User: A tryptophan on a loop of the target stands out at this site, in an ATP-binding cassette domain-containing protein from the Terrabacteria group. How does this 89-residue minibinder meet it?

Target sequence: MRPVSHGTTKVGPELADIGEPEPKAGTGSVPAKVSVRNVTIAYPMRGRSKDFVAVADATFDIGPSEMVCVVGPSGCGKSTVLSAVAGLVPHRSGAVLVDGKPVTGPGSDRAVVFQKASLLPWITVEDNVAYGLRSYGVGKRAARERARELLDLVGLTAFARSYPYQLSGGMQQRVNLARALAADPSILLLDEPFAALDAQQREILQLELLRIWSDTPKAGLFITHQIDEAVLLGNRVVVSSRGPASSIRNAIEIDLPWPRSRDTRLEPRFTDYVEHIWELLSAAQAE

Starting binder: MDYSKLDAINDIILDEIAKPNPDKEKIFKYVLKLLKELKKAGIDLAQELIKYRKEGGNAPPYIKHFLYTYFTMDDIGQNAELLIDALES

Backbone model:
Amino acid sequence: MRPVSHGTTKVGPELADIGEPEPKAGTGSVPAKVSVRNVTIAYPMRGRSKDFVAVADATFDIGPSEMVCVVGPSGCGKSTVLSAVAGLVPHRSGAVLVDGKPVTGPGSDRAVVFQKASLLPWITVEDNVAYGLRSYGVGKRAARERARELLDLVGLTAFARSYPYQLSGGMQQRVNLARALAADPSILLLDEPFAALDAQQREILQLELLRIWSDTPKAGLFITHQIDEAVLLGNRVVVSSRGPASSIRNAIEIDLPWPRSRDTRLEPRFTDYVEHIWELLSAAQAE
Amino acid sequence: MDYSKLDAINDIILDEIAKPNPDKEKIFKYVLKLLKELKKAGIDLAQELIKYRKEGGNAPPYIKHFLYTYFTMDDIGQNAELLIDALES
Repeated sequence: MRPVSHGTTKVGPELADIGEPEPKAGTGSVPAKVSVRNVTIAYPMRGRSKDFVAVADATFDIGPSEMVCVVGPSGCGKSTVLSAVAGLVPHRSGAVLVDGKPVTGPGSDRAVVFQKASLLPWITVEDNVAYGLRSYGVGKRAARERARELLDLVGLTAFARSYPYQLSGGMQQRVNLARALAADPSILLLDEPFAALDAQQREILQLELLRIWSDTPKAGLFITHQIDEAVLLGNRVVVSSRGPASSIRNAIEIDLPWPRSRDTRLEPRFTDYVEHIWELLSAAQAE
Repeated sequence: MDYSKLDAINDIILDEIAKPNPDKEKIFKYVLKLLKELKKAGIDLAQELIKYRKEGGNAPPYIKHFLYTYFTMDDIGQNAELLIDALES
């Protein structure tokens, strides 16, 4: 029903084992949807003799119906890994695989939701949702029909002909989510998508995302600074550290009942997960 | 603000992108036209393009999204440079 690659026994500071795709037919193992294997990403630094290492030797897997949430210190490392999976940033070494094939660029099987809504301000809300489909050859009328279905999903049908400046920040992020879903991607990559929202709007969008995941599970990578958000949304939470030699420290499987909802925060173990992850994050920052 | 002209330019770009063998020179021409019309409307992306050139993968997500809408990974850097040159001239 929901094949989830829960590492019930994997809380691994080594991280190298998380990304190894070793599926066996007939054993109940599910092949990873995304494999990040020994990925290093570095940039030249102006006026410096050495490159800036944004990501050092990152290794992890994401299952085909698994939401992996990443929590860690502020920095470009987490967003950089997400961008590499998306096909937006090349890596210096290692491999990024989707369905066992190297990522060579953006693709319709992967969609990205960035922290800052990146709607094109000169086209309508519905056309913002539709334009990716048009670039894949879907006719303008059919793309708009799909866009309206997605706007209905996120509760913004009335604003289809509005422009982004006529929407609140929370409404723009709902459009951004609808746009990401337009091509029906199998992989959803979310980079602090709700960080700029107030608590009420954040909760509304968290619940919208959970509803979407319940209906059509996808592989997911969700970056957040909010530990409780990671526990609410994630099948697995990964704690990332700061530093040129480190990237990802610990993976915690979140064994809270599905479907998840507003009431998930009342589960007896919810607070226990939040406190455990907080301790791991505090240790990672001390390094 | 009247976005109808911008919509029309964007339609031309998207219709060309959707063809089996898109004319890359036409796409560049109309992306440049779009940027010039945006500048007349008070939306100046030239500084954001300069940030993309300077910062690469760390550039703001919205400028990366803009560039990836119209260009491929193989030519995105060259097109960003050409757009900056054309907008500054």

Reply: All structures and binding outcomes here are computed, not measured. The binder's Tyr3, Leu6, Leu34, Leu38 and Phe66 surround that residue, Trp122, while its helices 1 and 4 run along the neighbouring surface. Each mutant is compared with the reference, the best design so far.

User: What does p.Asp15Arg/p.Ala18Phe do to helix 1?

Reply: Predicted binding is weaker, and no reliable pose emerges. Asp15 forms a salt bridge with the target's Arg134, so arginine may turn attraction into repulsion. Phenylalanine also adds bulk where Ala18 only grazes the target.

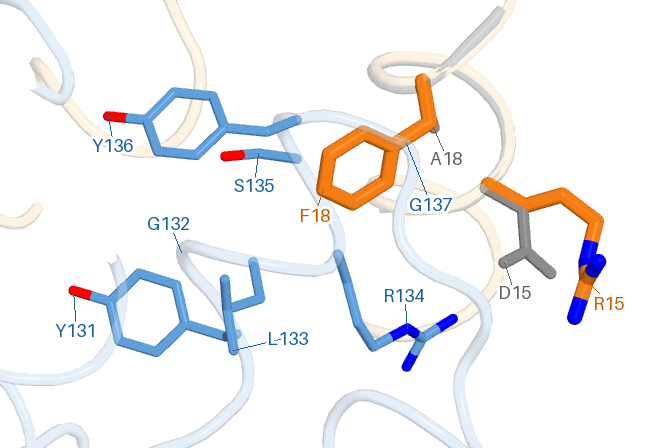
Edits p.Asp15Arg/p.Ala18Phe near the target's Arg134 and Ser135, with old side chains gray, new ones orange and target residues blue. Only one of the repeated predictions is pictured each time, with dashes for its possible hydrogen bonds; the text follows the consensus of the predictions, so the two can differ.

User: And p.Tyr3Arg/p.Asp11Tyr?

Reply: This is a predicted loss, with no dependable pose. In the reference, Tyr3, on the opening loop, rests against the target's Trp122, Tyr163 and Tyr165, while Asp11, in helix 1, pairs with its Arg134 and Lys140. Giving up either the aromatic packing or the negative charge could be responsible.

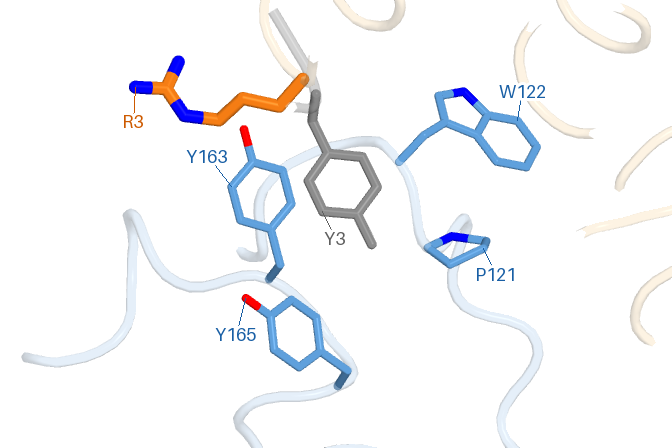
Edit p.Tyr3Arg beside the target's Trp122, Tyr163 and Tyr165.

User: How about p.Tyr3Met/p.Leu14Ile?

Reply: Predicted affinity is essentially unchanged. Met3 keeps only the target's Tyr163, and Ile14, in helix 1, keeps its Arg134 but loses Tyr131. These hydrophobic replacements seem tolerated, though the reference stays.

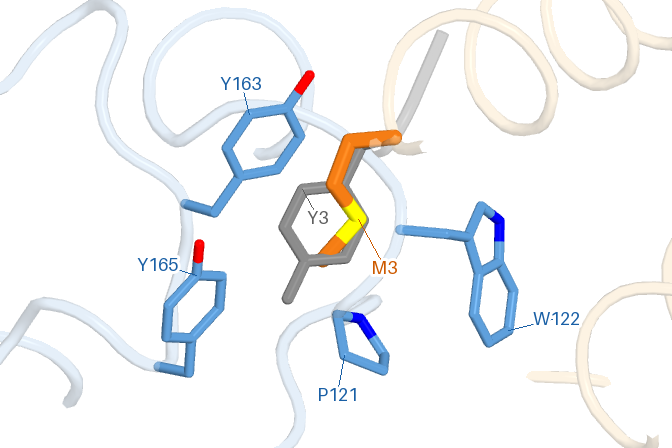
Edit p.Tyr3Met beside the target's Trp122, Tyr163 and Tyr165.

User: What follows from p.Leu6Ala/p.Asp7Glu, in helix 1?

Reply: Predicted binding is much stronger, and this mutant becomes the reference. The smaller Ala6 still touches the target's Trp122. Asp7 hardly reaches the target, whereas the longer Glu7 lies against its Ile123 and Tyr163 and hydrogen-bonds to Tyr163, despite the like charge of its Asp127 nearby. That reach plausibly helps, but the edits are not tested separately.

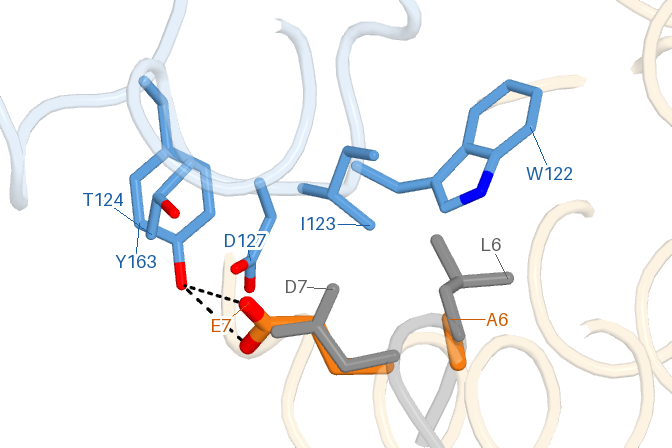
Edits p.Leu6Ala/p.Asp7Glu near the target's Trp122, Ile123, Asp127 and Tyr163.

User: What about p.Ala18Glu/p.Pro61Gln?

Reply: The modelled interface deteriorates sharply. Glu18 gains a salt bridge to the target's Arg134, and Gln61, in helix 4, meets its Phe114 where proline only brushed its Ser118. The binder's His65 loses contact with Ser118, but the contacts hardly explain so large a drop.

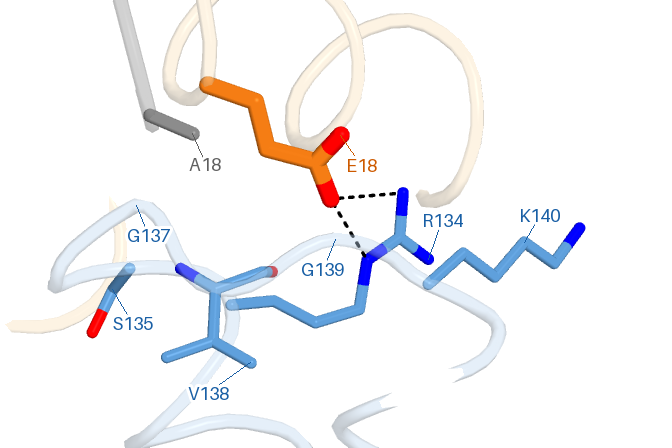
Edit p.Ala18Glu near the target's Arg134, Ser135 and Lys140.

User: And p.Glu7Arg/p.Leu34Phe?

Reply: Predicted affinity is far lower, and the pose is uncertain. Arginine might seem suited to the target's Asp127, but it replaces the glutamate that bonds to the target's Tyr163. Phenylalanine may also crowd the spot where Leu34, in helix 2, meets the target's Trp122.

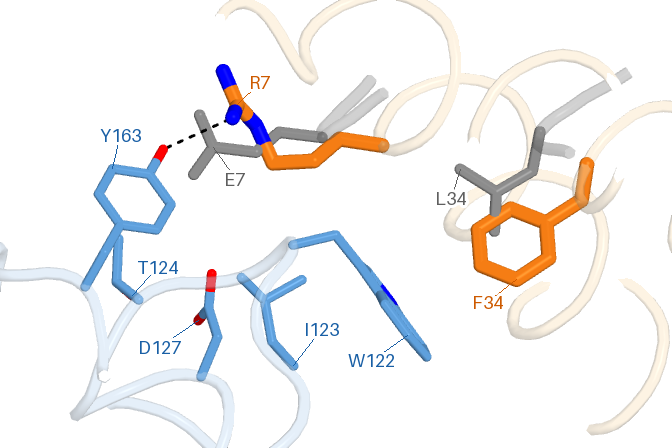
Edits p.Glu7Arg/p.Leu34Phe with the target's Trp122, Asp127 and Tyr163.

User: How does p.Tyr62Met/p.His65Glu fare in helix 4?

Reply: It brings a predicted gain, and both edits join the reference. His65 hydrogen-bonds to the target's Arg179; Glu65 makes that a salt bridge and also bonds to its Tyr131. Met62 keeps tyrosine's contact with the target's Pro121 but not Ser118, and the binder's Tyr70 gains a hydrogen bond to the target's Trp122. Charge pairing is a likely contributor, though neither edit is isolated.

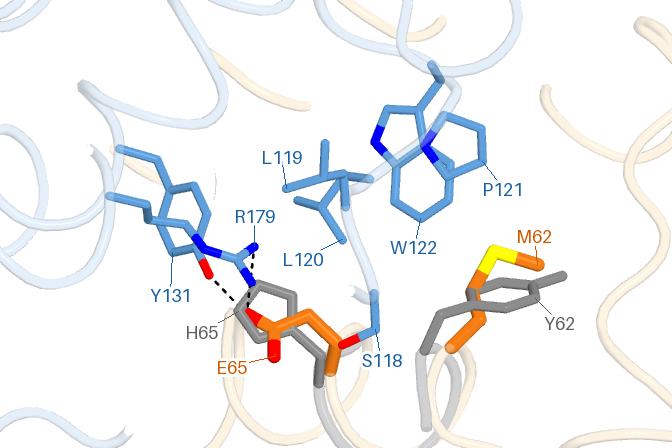
Edits p.Tyr62Met/p.His65Glu near the target's Pro121, Tyr131 and Arg179.

User: What happens with p.Leu38Gln/p.Phe66Arg?

Reply: Predicted binding is far weaker. Both original residues, in helices 2 and 4, lie against the target's Trp122. Gln38 still does, but Arg66 finds no stable partner. The binder shifts, and its Ile43, Leu45 and Met62 lose their hold on the target's Pro121 and Trp122. Polar side chains probably make a poor lining for the indole ring.

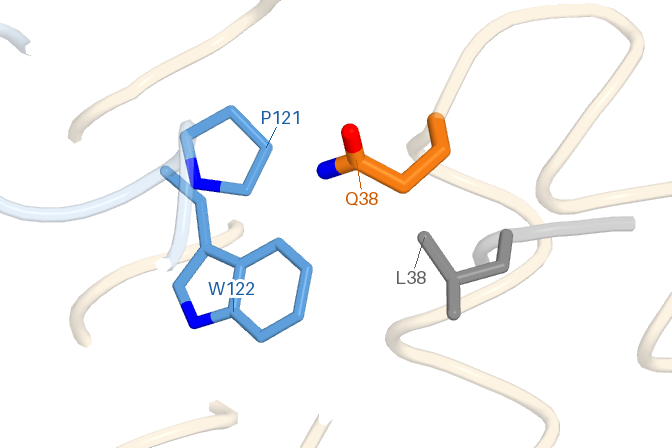
Edit p.Leu38Gln beside the target's Pro121 and Trp122, with the old binder laid onto the new pose.

User: And p.Glu7Asp/p.Pro61Asp?

Reply: The result is a large predicted loss. The shorter Asp7 gives up the target's Ile123 and Tyr163 yet stays near its Asp127, apparently keeping the repulsion without the benefits. Position 61 trades the target's Lys116 for Phe114, and losing proline's rigidity may matter too.

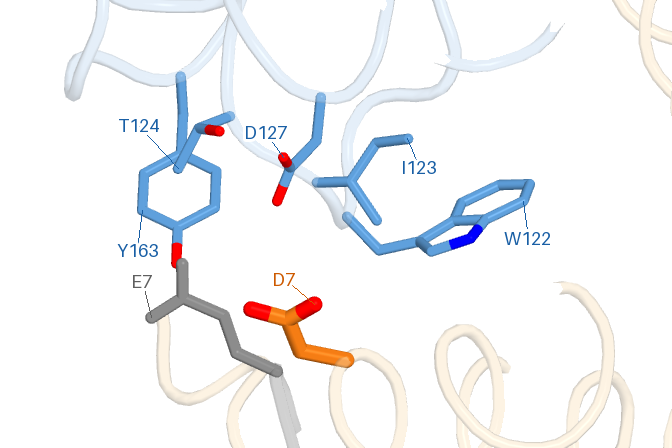
Edit p.Glu7Asp near the target's Ile123, Asp127 and Tyr163.

User: What does p.Asn10Thr do in helix 1?

Reply: Predicted affinity stays about level, so the reference keeps Asn10. Threonine retains contact with the target's Ile123 and adds a hydrogen bond to its Trp122. However, the binder's Glu65 and Tyr70 lose their hydrogen bonds, which may offset it.

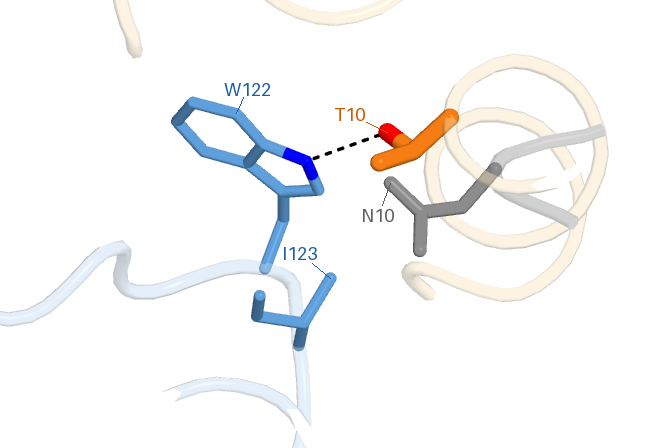
Edit p.Asn10Thr beside the target's Trp122 and Ile123.

User: How about p.Ile17Leu/p.Leu38Asn?

Reply: The modelled interface deteriorates greatly, leaving no trustworthy pose. Ile17, in helix 1, touches the target's Ser135, and leucine is a mild replacement. Putting polar asparagine where Leu38 meets the target's Trp122 looks the likelier cause, though that is an inference.

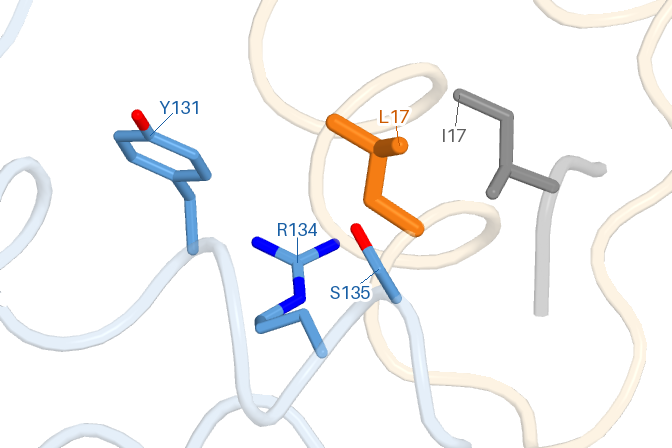
Edit p.Ile17Leu near the target's Tyr131, Arg134 and Ser135.

User: And p.Phe66Asp?

Reply: Predicted binding is weaker. Phenylalanine sits against the target's Trp122, while aspartate makes no lasting contact. The binder's Met62 also leaves the target's Pro121, and its Glu65 leaves the target's Ser118 and Tyr131. This lone edit suggests that the ring supports the surrounding interface as well.

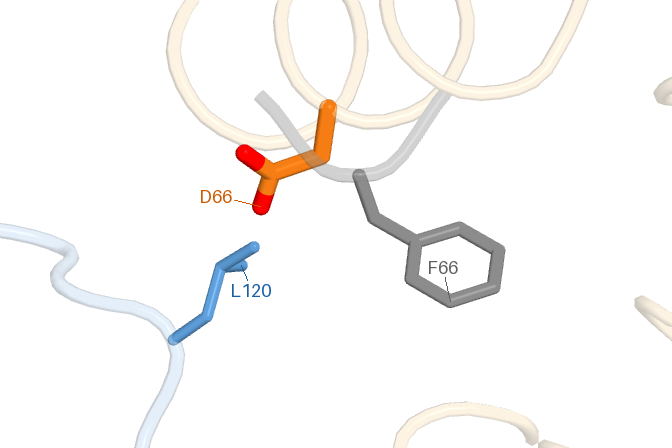
Edit p.Phe66Asp near the target's Leu120, with the old binder laid onto the new pose.

User: What comes of p.Glu7Ala/p.Leu38Ser?

Reply: Predicted affinity is much lower, with no convincing pose. Alanine cannot make Glu7's hydrogen bond to the target's Tyr163, and small, polar serine offers its Trp122 little of Leu38's hydrophobic surface. Either could account for the drop.

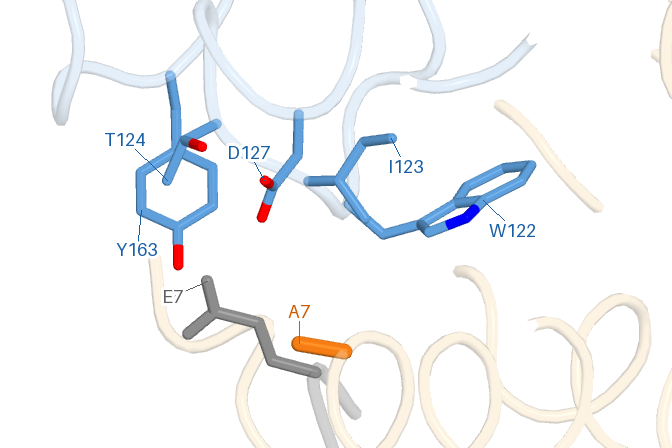
Edit p.Glu7Ala near the target's Ile123, Asp127 and Tyr163.

User: What about p.Thr69Ala, in helix 4?

Reply: The modelled interface improves, and Ala69 enters the reference. Both side chains rest against the target's Tyr131, so the contacts do not explain the gain. Alanine favors helices more than threonine does and may fit the space more easily.

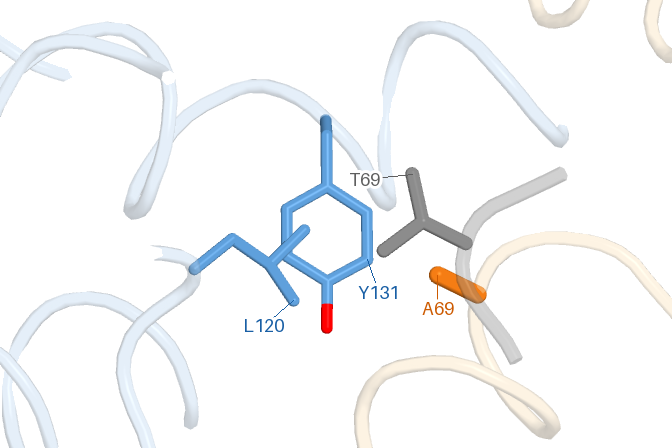
Edit p.Thr69Ala beside the target's Leu120 and Tyr131.

User: And p.Leu34Phe/p.Tyr68Met?

Reply: A large predicted loss follows. Phe34 still meets the target's Trp122. Met68, in helix 4, touches the target's Leu88, Pro106 and Phe114, but cannot make tyrosine's hydrogen bond to the Leu88 backbone. The binder's Asn10 and Leu14 also lose the target's Ile123 and Tyr131, respectively. The missing bond or the extra bulk at position 34 may be to blame.

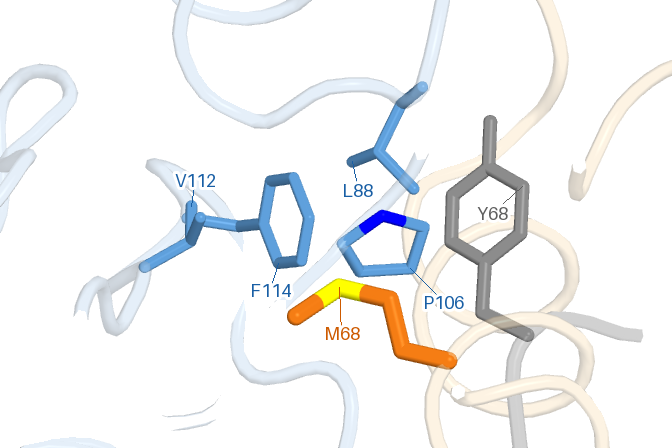
Edit p.Tyr68Met near the target's Leu88, Pro106 and Phe114.

User: What does p.Phe66Asp do with Ala69 present?

Reply: Predicted binding is much weaker. Aspartate loses the target's Trp122 and only skims its Ser118 and Leu120. The binder's Met62 and Glu65 shed the same contacts as before, reinforcing the case for a hydrophobic ring here.

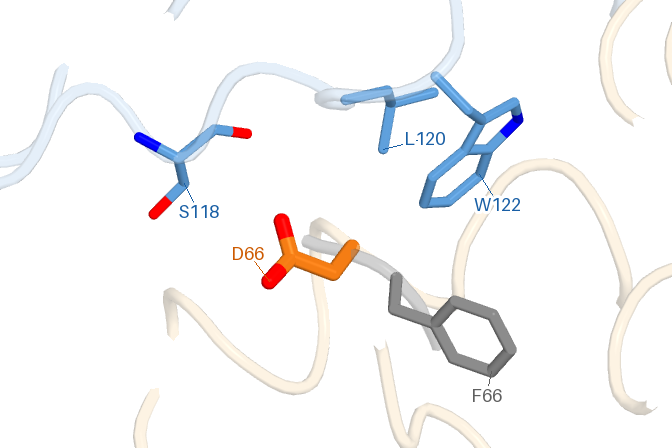
Edit p.Phe66Asp near the target's Ser118, Leu120 and Trp122.

User: Which design comes out best?

Reply: The reference carrying p.Leu6Ala/p.Asp7Glu/p.Tyr62Met/p.His65Glu/p.Thr69Ala. Its predicted binding is far stronger than the starting binder's, and its interface is modelled with confidence.

Final binder: MDYSKAEAINDIILDEIAKPNPDKEKIFKYVLKLLKELKKAGIDLAQELIKYRKEGGNAPPMIKEFLYAYFTMDDIGQNAELLIDALES

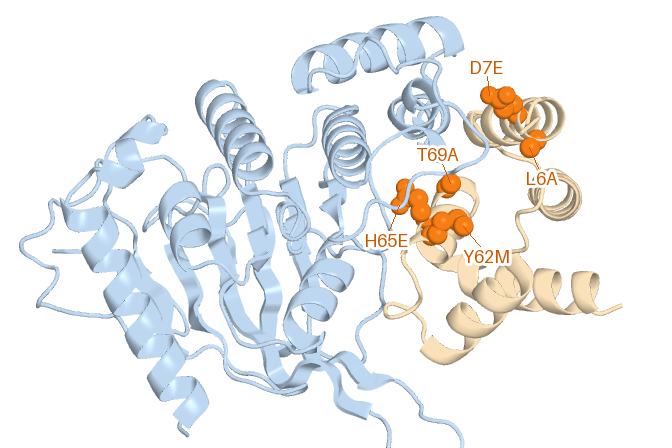
The final complex, with the target pale blue, the binder pale orange and side chains that differ from the start as orange spheres.

User: So what does this target want from a binder?

Reply: The predictions favor a hydrophobic cradle for the target's Trp122, built from the binder's Leu34, Leu38, Leu45 and Phe66, with Met62 against the target's Pro121. They also favor acidic side chains facing its basic ones: Asp11 and Asp15 at the target's Arg134, and Glu65 at its Arg179. The binder's Glu7 has the length to bond to the target's Tyr163, its Tyr68 reaches the target's Leu88 backbone, and a small Ala69 suits the target's Tyr131. Binder positions 3, 10 and 14 allow some variation.

The clearest thing to avoid is a charge at binder position 66. Polar residues at 38, phenylalanine at 34 and replacements for Glu7, Asp11, Asp15, Pro61 or Tyr68 also accompany predicted losses, although that evidence comes only from paired edits.